# Substitutions in a nanobody designed against cyanate hydratase

The target was cyanate hydratase from Streptophytina.

Target sequence: MEGGGGERAVGVVRRLMAAKAESRKSFSEIGEEAGLTNVYVAQLLRRQAQLKPETAPALRAAVPGLTDDLVALMMEPPFRSYHPDIVHEPAIYRLNEAVMHFGESIKEIINEEFGDGIMSAIDFYCSVDKVQGADGKDRVVVTFDGKYLPYSEQRSDHMMSRLTRKTS

Starting nanobody (the binder), numbered sequentially along the chain: QVQLVESGGGLVQAGGSLRLSCAASGIAVSEYSMAWYRQDPGKQRALVARILRSGRTNYDDSVKGRFTISRDNAKNTVHLQMNSLKPEDTAVYYCNARHVSLRENYWGQGTQVTVSS

Predicted complex (target, then binder):
Amino acid sequence: MEGGGGERAVGVVRRLMAAKAESRKSFSEIGEEAGLTNVYVAQLLRRQAQLKPETAPALRAAVPGLTDDLVALMMEPPFRSYHPDIVHEPAIYRLNEAVMHFGESIKEIINEEFGDGIMSAIDFYCSVDKVQGADGKDRVVVTFDGKYLPYSEQRSDHMMSRLTRKTS
Amino acid sequence: QVQLVESGGGLVQAGGSLRLSCAASGIAVSEYSMAWYRQDPGKQRALVARILRSGRTNYDDSVKGRFTISRDNAKNTVHLQMNSLKPEDTAVYYCNARHVSLRENYWGQGTQVTVSS
Repeated sequence: MEGGGGERAVGVVRRLMAAKAESRKSFSEIGEEAGLTNVYVAQLLRRQAQLKPETAPALRAAVPGLTDDLVALMMEPPFRSYHPDIVHEPAIYRLNEAVMHFGESIKEIINEEFGDGIMSAIDFYCSVDKVQGADGKDRVVVTFDGKYLPYSEQRSDHMMSRLTRKTS
Repeated sequence: QVQLVESGGGLVQAGGSLRLSCAASGIAVSEYSMAWYRQDPGKQRALVARILRSGRTNYDDSVKGRFTISRDNAKNTVHLQMNSLKPEDTAVYYCNARHVSLRENYWGQGTQVTVSS
């Protein structure tokens, strides 16, 4: 129903997930084959990341069901969003709770080791790994690995839109 | 310090078999995507076989049915069983360990496989 040139993002995601299901591979297996984090594979298939031309061959090899038209759609800039109710899923709100509880300590350590700045969520890698703890039980490791970005000093003579001045 | 050491290469007649071994130290082979690559003179390394952390295997079309990749977690080794060898299989074979999440990519020094007519 949701095919063709006017296809909505939901219909494209459904087709992408069907291609993944047909491969019978996990996000992690696709990531290992394509050289991508498992979370980024999921983002690509959910149209929350843009597929680059240089990545397409490896992804198509890992997920044979990706047709030419799907790959073309994946190369368009995505509309990034998330379902508002994701905050009610316990797997996710416990992560949010951890950020809130540990956030001031995290910021203090960032200040001490890097300076006043943030971790980028654009130059950024996210993965979920399964590891075995010392008691033999599984542990979930979520990795956020992003570029440190210092806050800019907002000097008026550095403003890009007004700083192209030809004095000579 | 991570080290991958290949062995088991050599000269063999067409139709014969060889078993390549890759002994790893500094990593657990069960936690990495392990692979064998081949390199022909003047060319880039090409994937021959891969075994994912899940145990899923992938093979280049030219070796499917003839080569088998396997992993021995207890001995911390990876193997490539090479059967029905052809002169075209002649190359230097490299062991590779890759971990996408940790951004780690390790290579062995290579072992020569020569298949004579």

All structures and binding effects described here were predicted computationally, and none was measured.

## 1. Arginine 53 to histidine

In the starting design, the initial reference, binder Arg53 in CDR2 formed salt bridges with target Glu32 and Asp129. With histidine there, predicted binding dropped. His53 still lay against Glu32 and hydrogen-bonded to it, but neither salt bridge survived. A shorter, mostly neutral side chain probably served this acidic pair less well.

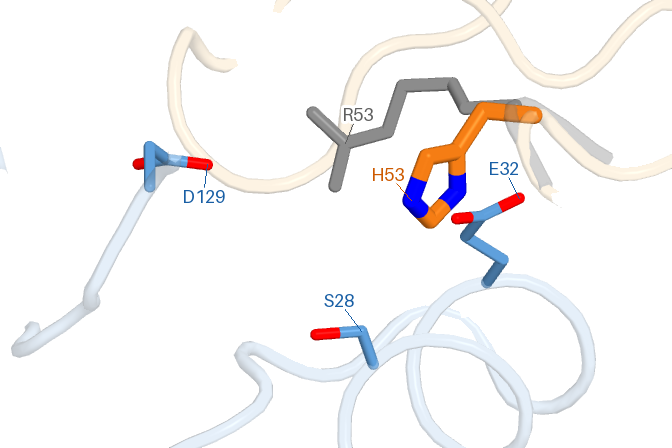
Arginine 53 to histidine, with the old side chain in gray, the new one in orange, and target Ser28, Glu32 and Asp129 in blue. The close-ups each come from a single predicted structure, whose polar contacts are dashed; some don't hold up in repeat predictions, and the text doesn't count them.

## 2. Arginine 50 to lysine

Binder Arg50 in CDR2 only grazed target Glu32 and Glu33. Relative to the reference, lysine was predicted to be strongly detrimental to binding. Lys50 gained a hydrogen bond to the Glu32 backbone, while binder Arg98 lost its own. Because the charge was conserved, arginine's shape may have mattered, although this exchange hardly explained so large an effect.

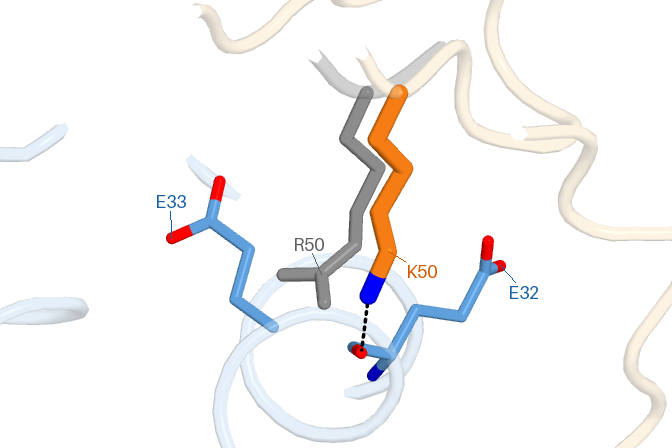
Arginine 50 to lysine, beside target Glu32 and Glu33.

## 3. Valine 100 to serine

Binder Val100 in CDR3 rested on the target loop residues Gly35, Leu36 and Thr37. The serine variant's modelled grip was looser than before. Ser100 kept only marginal contact with Leu36, and hydrogen bonds from binder Arg98 to target Glu32 and from binder Ser101 to target Asp129 disappeared. Valine's branched, nonpolar side chain probably covered the loop and steadied CDR3.

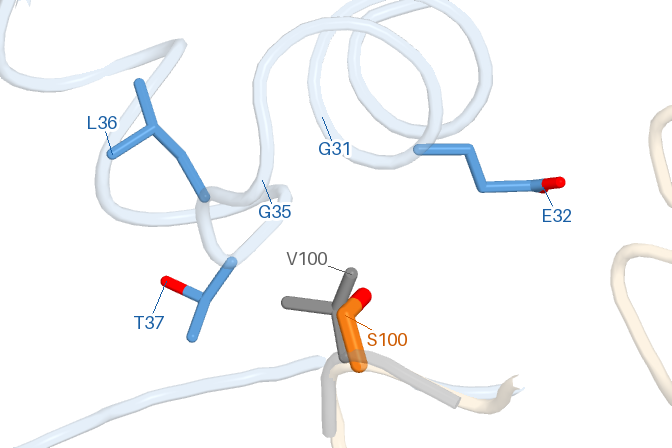
Valine 100 to serine, near target Gly35, Leu36 and Thr37.

## 4. Arginine 56 to histidine

Binder Arg56 in CDR2 hydrogen-bonded to the backbone of target Arg24, lay along Lys25 and Glu29, and formed a salt bridge with Glu29. Given histidine, computed binding fell sharply. The variant could not be placed reliably on the target, leaving its contacts unknown. Histidine presumably lacked the reach and charge to engage both the backbone and the carboxylate.

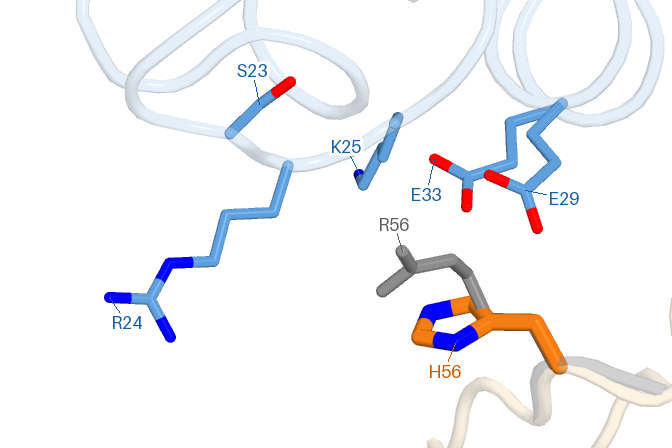
Arginine 56 to histidine, overlaid on the reference pose near target Arg24, Lys25 and Glu29.

## 5. Serine 33 to phenylalanine and valine 100 to proline

Binder Ser33 in CDR1 brushed target Glu32, while binder Val100 covered the target loop from Gly35 to Thr37. The pair was predicted to be highly detrimental relative to the reference. No dependable binding arrangement emerged. Phenylalanine may have crowded the target helix, or proline may have distorted CDR3, but their effects could not be separated.

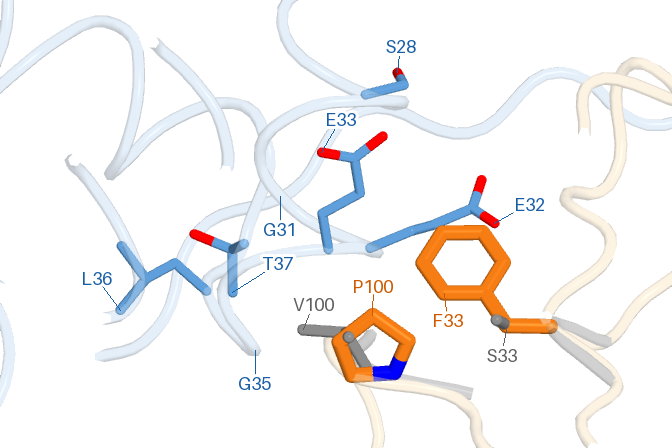
Serine 33 to phenylalanine and valine 100 to proline, overlaid on the reference pose near target Glu32, Gly35, Leu36 and Thr37.

## 6. Alanine 28 to threonine and serine 101 to glycine

Binder Ala28 in CDR1 had no persistent target contact, whereas Ser101 in CDR3 hydrogen-bonded to target Ser127 and Asp129. This variant's predicted grip was tighter than before, and it became the reference.

Thr28 likewise found no lasting partner, and Gly101 only skimmed target Thr37 and Ser127. Elsewhere, binder Ser33 settled against target Glu32, and binder His99 gained a hydrogen bond to target Asp129. Glycine's flexibility may have let CDR3 seat better, although neither substitution was tested alone.

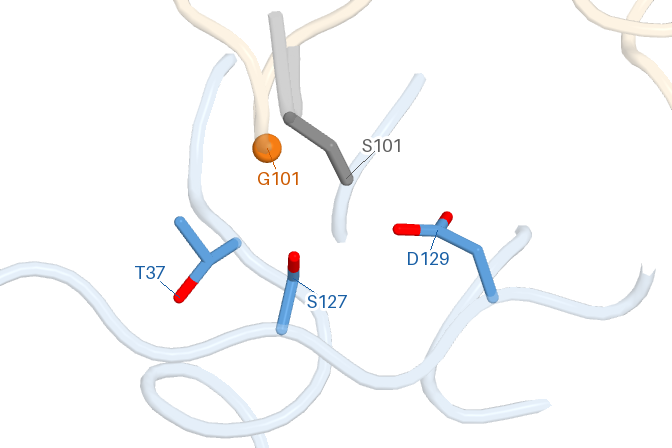
Serine 101 to glycine, with target Thr37, Ser127 and Asp129.

## 7. Asparagine 58 to serine and arginine 103 to tryptophan

Binder Asn58 in CDR2 touched and hydrogen-bonded to target Glu33. Binder Arg103 in CDR3 lay against target Tyr125 and formed a salt bridge with Asp145. With both replaced, predicted binding dropped steeply, and the binder's position became uncertain. Serine may have been too short to reach Glu33, and tryptophan offered no charge for Asp145. Either could have been responsible.

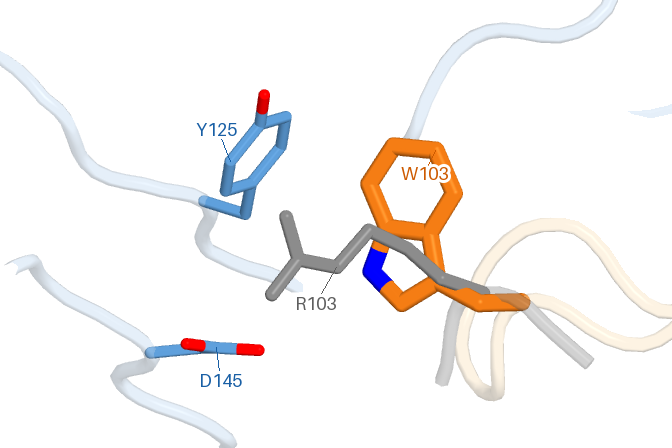
Arginine 103 to tryptophan, beside target Tyr125 and Asp145.

## 8. Leucine 52 to glycine and leucine 102 to isoleucine

Binder Leu52 in CDR2 nestled against Glu29, Glu32 and Glu33 on the target helix, while Leu102 in CDR3 scarcely reached target Thr143. Together, the substitutions were computed to be very detrimental to binding. No trustworthy complex was obtained. Loss of Leu52's packing against the glutamates' nonpolar stems was a plausible cause, though isoleucine could also have contributed.

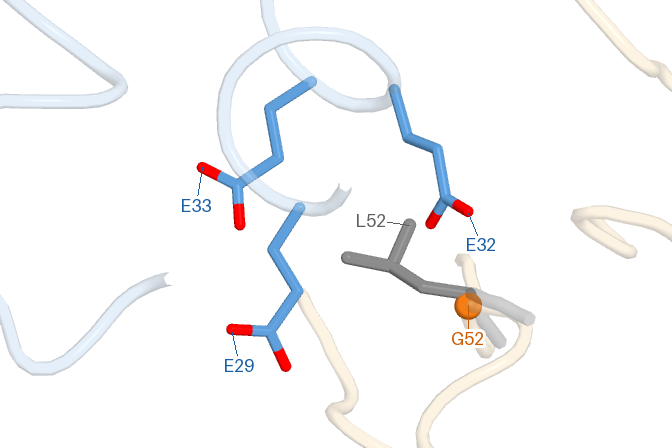
Leucine 52 to glycine, with target Glu29, Glu32 and Glu33.

## 9. Serine 54 to asparagine and histidine 99 to lysine

Binder Ser54 in CDR2 sat against target Glu29 and hydrogen-bonded to it, and His99 in CDR3 hydrogen-bonded to target Asp129. The variant's expected grip was far looser than the reference's, and its contacts could not be assigned. Both new residues could donate hydrogen bonds, and lysine could complement an acid, so the fault may have lain in geometry at either site.

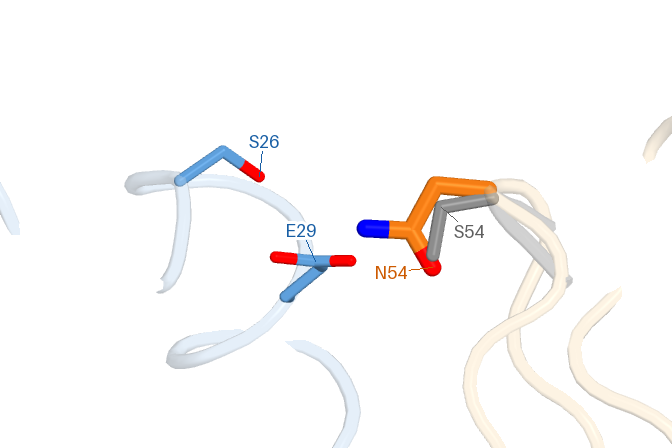
Serine 54 to asparagine, overlaid on the reference pose near target Ser26 and Glu29.

## 10. Leucine 52 to aspartate and arginine 103 to leucine

Binder Leu52 contacted target Glu29, Glu32 and Glu33, and binder Arg103 engaged target Tyr125 and Asp145. Given these substitutions, modelled binding fell greatly, with no well-defined docking arrangement. Aspartate would have put a negative charge among glutamates, and leucine could not form the Asp145 salt bridge. Poorer charge complementarity was a likely explanation, but each position's share remained unknown.

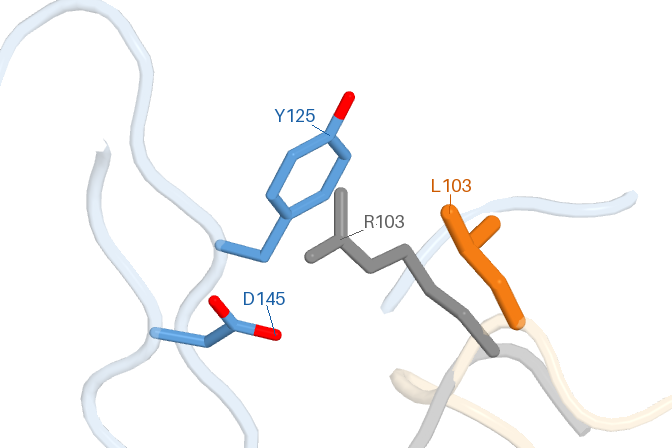
Arginine 103 to leucine, overlaid on the reference pose near target Tyr125 and Asp145.

## 11. Serine 33 to methionine and threonine 57 to leucine

In the reference, binder Ser33 rested on target Glu32, while Thr57 in CDR2 had no consistent target contact. The pair was predicted to be beneficial for binding, and both were carried into the new reference.

Met33 retained the Glu32 contact, and Leu57 remained without a steady partner. Binder Arg50 now pressed against target Glu33, and binder His99 traded its hydrogen bond to target Asp129 for packing. Flexible methionine may have filled space beside the helix, although an indirect benefit from Leu57 was also possible.

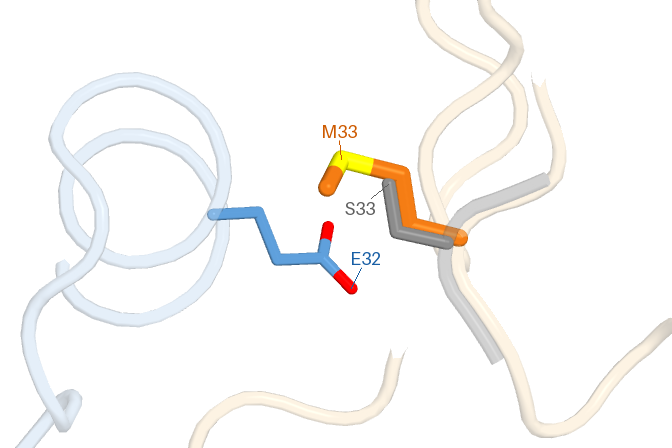
Serine 33 to methionine, beside target Glu32.

## 12. Arginine 53 to glutamine and arginine 103 to asparagine

Binder Arg53 formed salt bridges with target Glu32 and Asp129, as binder Arg103 did with target Asp145. The variant's computed grip was much looser than before. Its placement was too uncertain to reveal contacts. Neutral amides could hydrogen-bond but not form salt bridges, which suggested that arginine's charge or reach mattered at one or both sites.

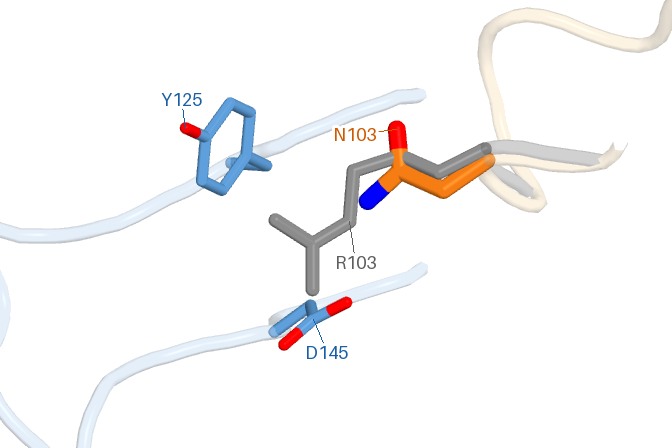
Arginine 103 to asparagine, overlaid on the reference pose near target Tyr125 and Asp145.

## 13. Arginine 50 to histidine and arginine 53 to lysine

Binder Arg50 lay against target Glu33, and binder Arg53 bridged target Glu32 and Asp129. With both substitutions, predicted binding dropped sharply. Lys53 preserved both salt bridges, but His50 made only slight contact with Glu33. Binder Asn58 lost its hydrogen bond to Glu33, and binder His99 its packing on Asp129. Taken with variant 2, this suggested that Arg50 helped organize its neighbors, without excluding a cost from Lys53.

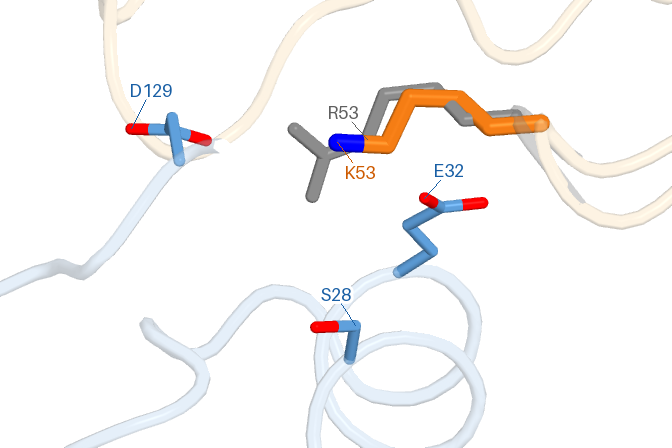
Arginine 53 to lysine, with target Ser28, Glu32 and Asp129.

## 14. Leucine 52 to tryptophan

Binder Leu52 fitted against target Glu29, Glu32 and Glu33. Tryptophan was predicted to be severely detrimental relative to the reference, and no credible bound orientation was found. Its rings were probably too bulky for the space beside the helix. Along with the glycine and aspartate variants, this pointed to a preference for a medium-sized nonpolar residue.

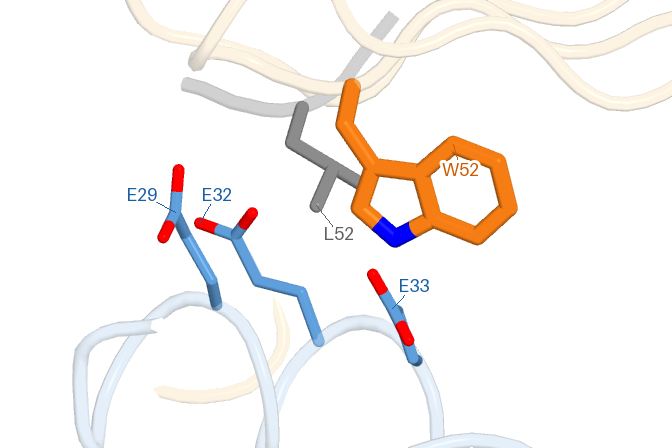
Leucine 52 to tryptophan, with target Glu29, Glu32 and Glu33.

## 15. Leucine 102 to tryptophan

Binder Leu102 made only glancing contact with target Thr143. The tryptophan variant's modelled grip was tighter than before, and it became the reference. Trp102 hydrogen-bonded to target Asp129 and Thr143 and lay against Asp129 and Val131. The indole probably suited these partly polar strands by combining a broad packing surface with an NH donor, which leucine lacked.

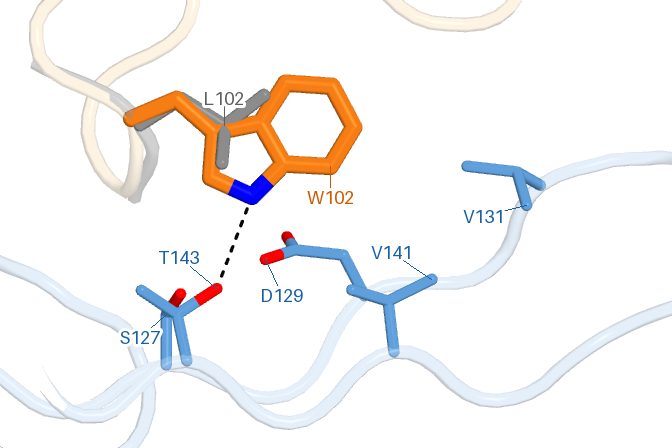
Leucine 102 to tryptophan, near target Asp129, Val131 and Thr143.

## 16. Valine 100 to histidine and tryptophan 102 to tyrosine

Binder Val100 rested on target Gly35 and Leu36, while binder Trp102 engaged target Asp129, Val131 and Thr143. Given both substitutions, computed binding fell steeply.

His100 hydrogen-bonded to the backbone of target Gly31 and contacted Glu32 and Gly35, but no longer Leu36. Tyr102 merely brushed target Asp129, Val131, Val141 and Thr143, without tryptophan's hydrogen bonds. The new histidine contacts apparently did not offset the combined losses.

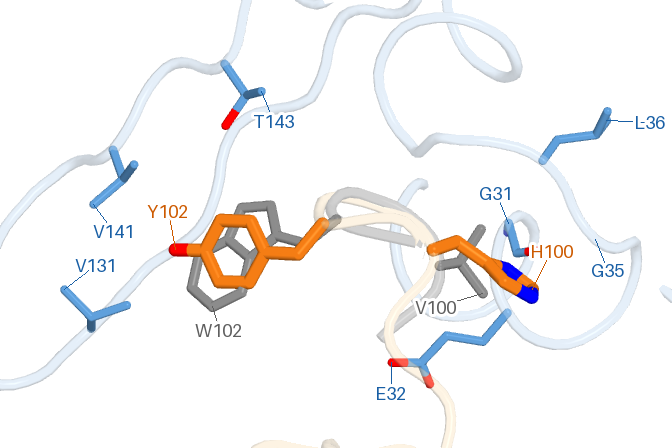
Valine 100 to histidine and tryptophan 102 to tyrosine, near target Gly31, Gly35, Leu36, Val131 and Thr143.

## 17. Arginine 56 to tyrosine

Binder Arg56 reached along target Lys25, linking the Arg24 backbone and the Glu29 carboxylate. Tyrosine was expected to be strongly detrimental relative to the reference, and the complex could not be modelled with certainty. As with histidine in variant 4, a ring seemed a poor replacement for a long, flexible, positively charged side chain.

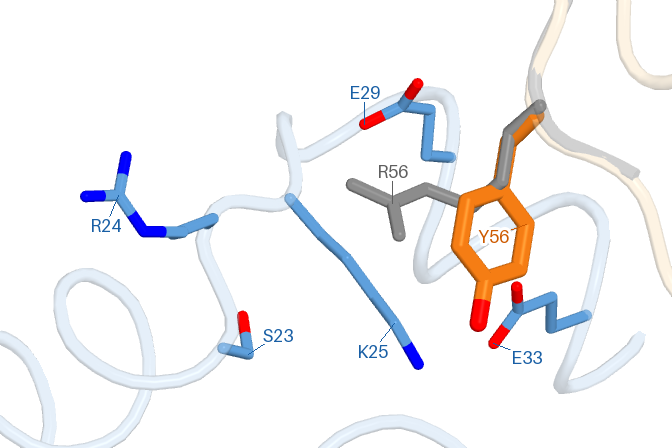
Arginine 56 to tyrosine, overlaid on the reference pose near target Arg24, Lys25 and Glu29.

## Final design and target preferences

Variant 15 was the best overall and was predicted to bind far better than the starting design. It combined alanine 28 to threonine, serine 33 to methionine, threonine 57 to leucine, serine 101 to glycine and leucine 102 to tryptophan. Its interface was modelled with confidence, with binder Glu31 touching target Val131 and binder His99 again hydrogen-bonding to target Asp129.

Final sequence: QVQLVESGGGLVQAGGSLRLSCAASGITVSEYMMAWYRQDPGKQRALVARILRSGRLNYDDSVKGRFTISRDNAKNTVHLQMNSLKPEDTAVYYCNARHVGWRENYWGQGTQVTVSS

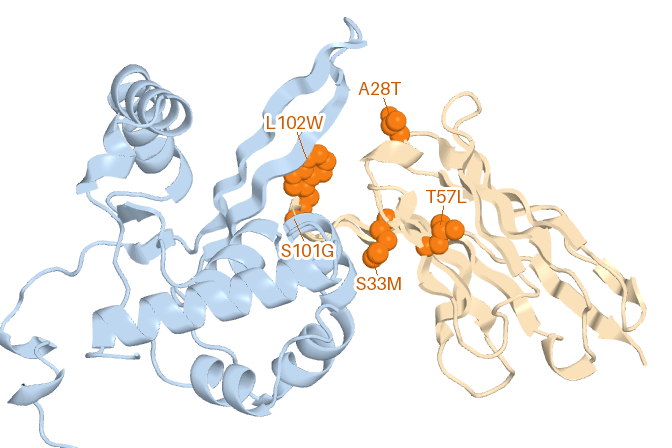
The final complex, with the target in pale blue, the binder in pale orange and side chains differing from the start as orange spheres.

The predictions favored a binder that met the target's acidic helix and strands with long, positively charged side chains: Arg53 for target Glu32 and Asp129, Arg56 for Glu29, and Arg50 beside Glu33. They also favored moderately sized nonpolar residues, Leu52 on the helix and Val100 on the adjoining loop, and a large hydrogen-bonding aromatic, Trp102, on the strands.

Support for other binder positions came only from paired substitutions. These were consistent with keeping Arg103 opposite target Asp145, the hydrogen-bonding Ser54, Asn58 and His99, and the flexible Met33 and Gly101, whose benefits could not be separated from those of Leu57 and Thr28.

The predictions argued against replacing the interface arginines, even with lysine at position 50. They also disfavored variants with a tiny, acidic or bulky residue at binder position 52, or a polar residue or proline at position 100.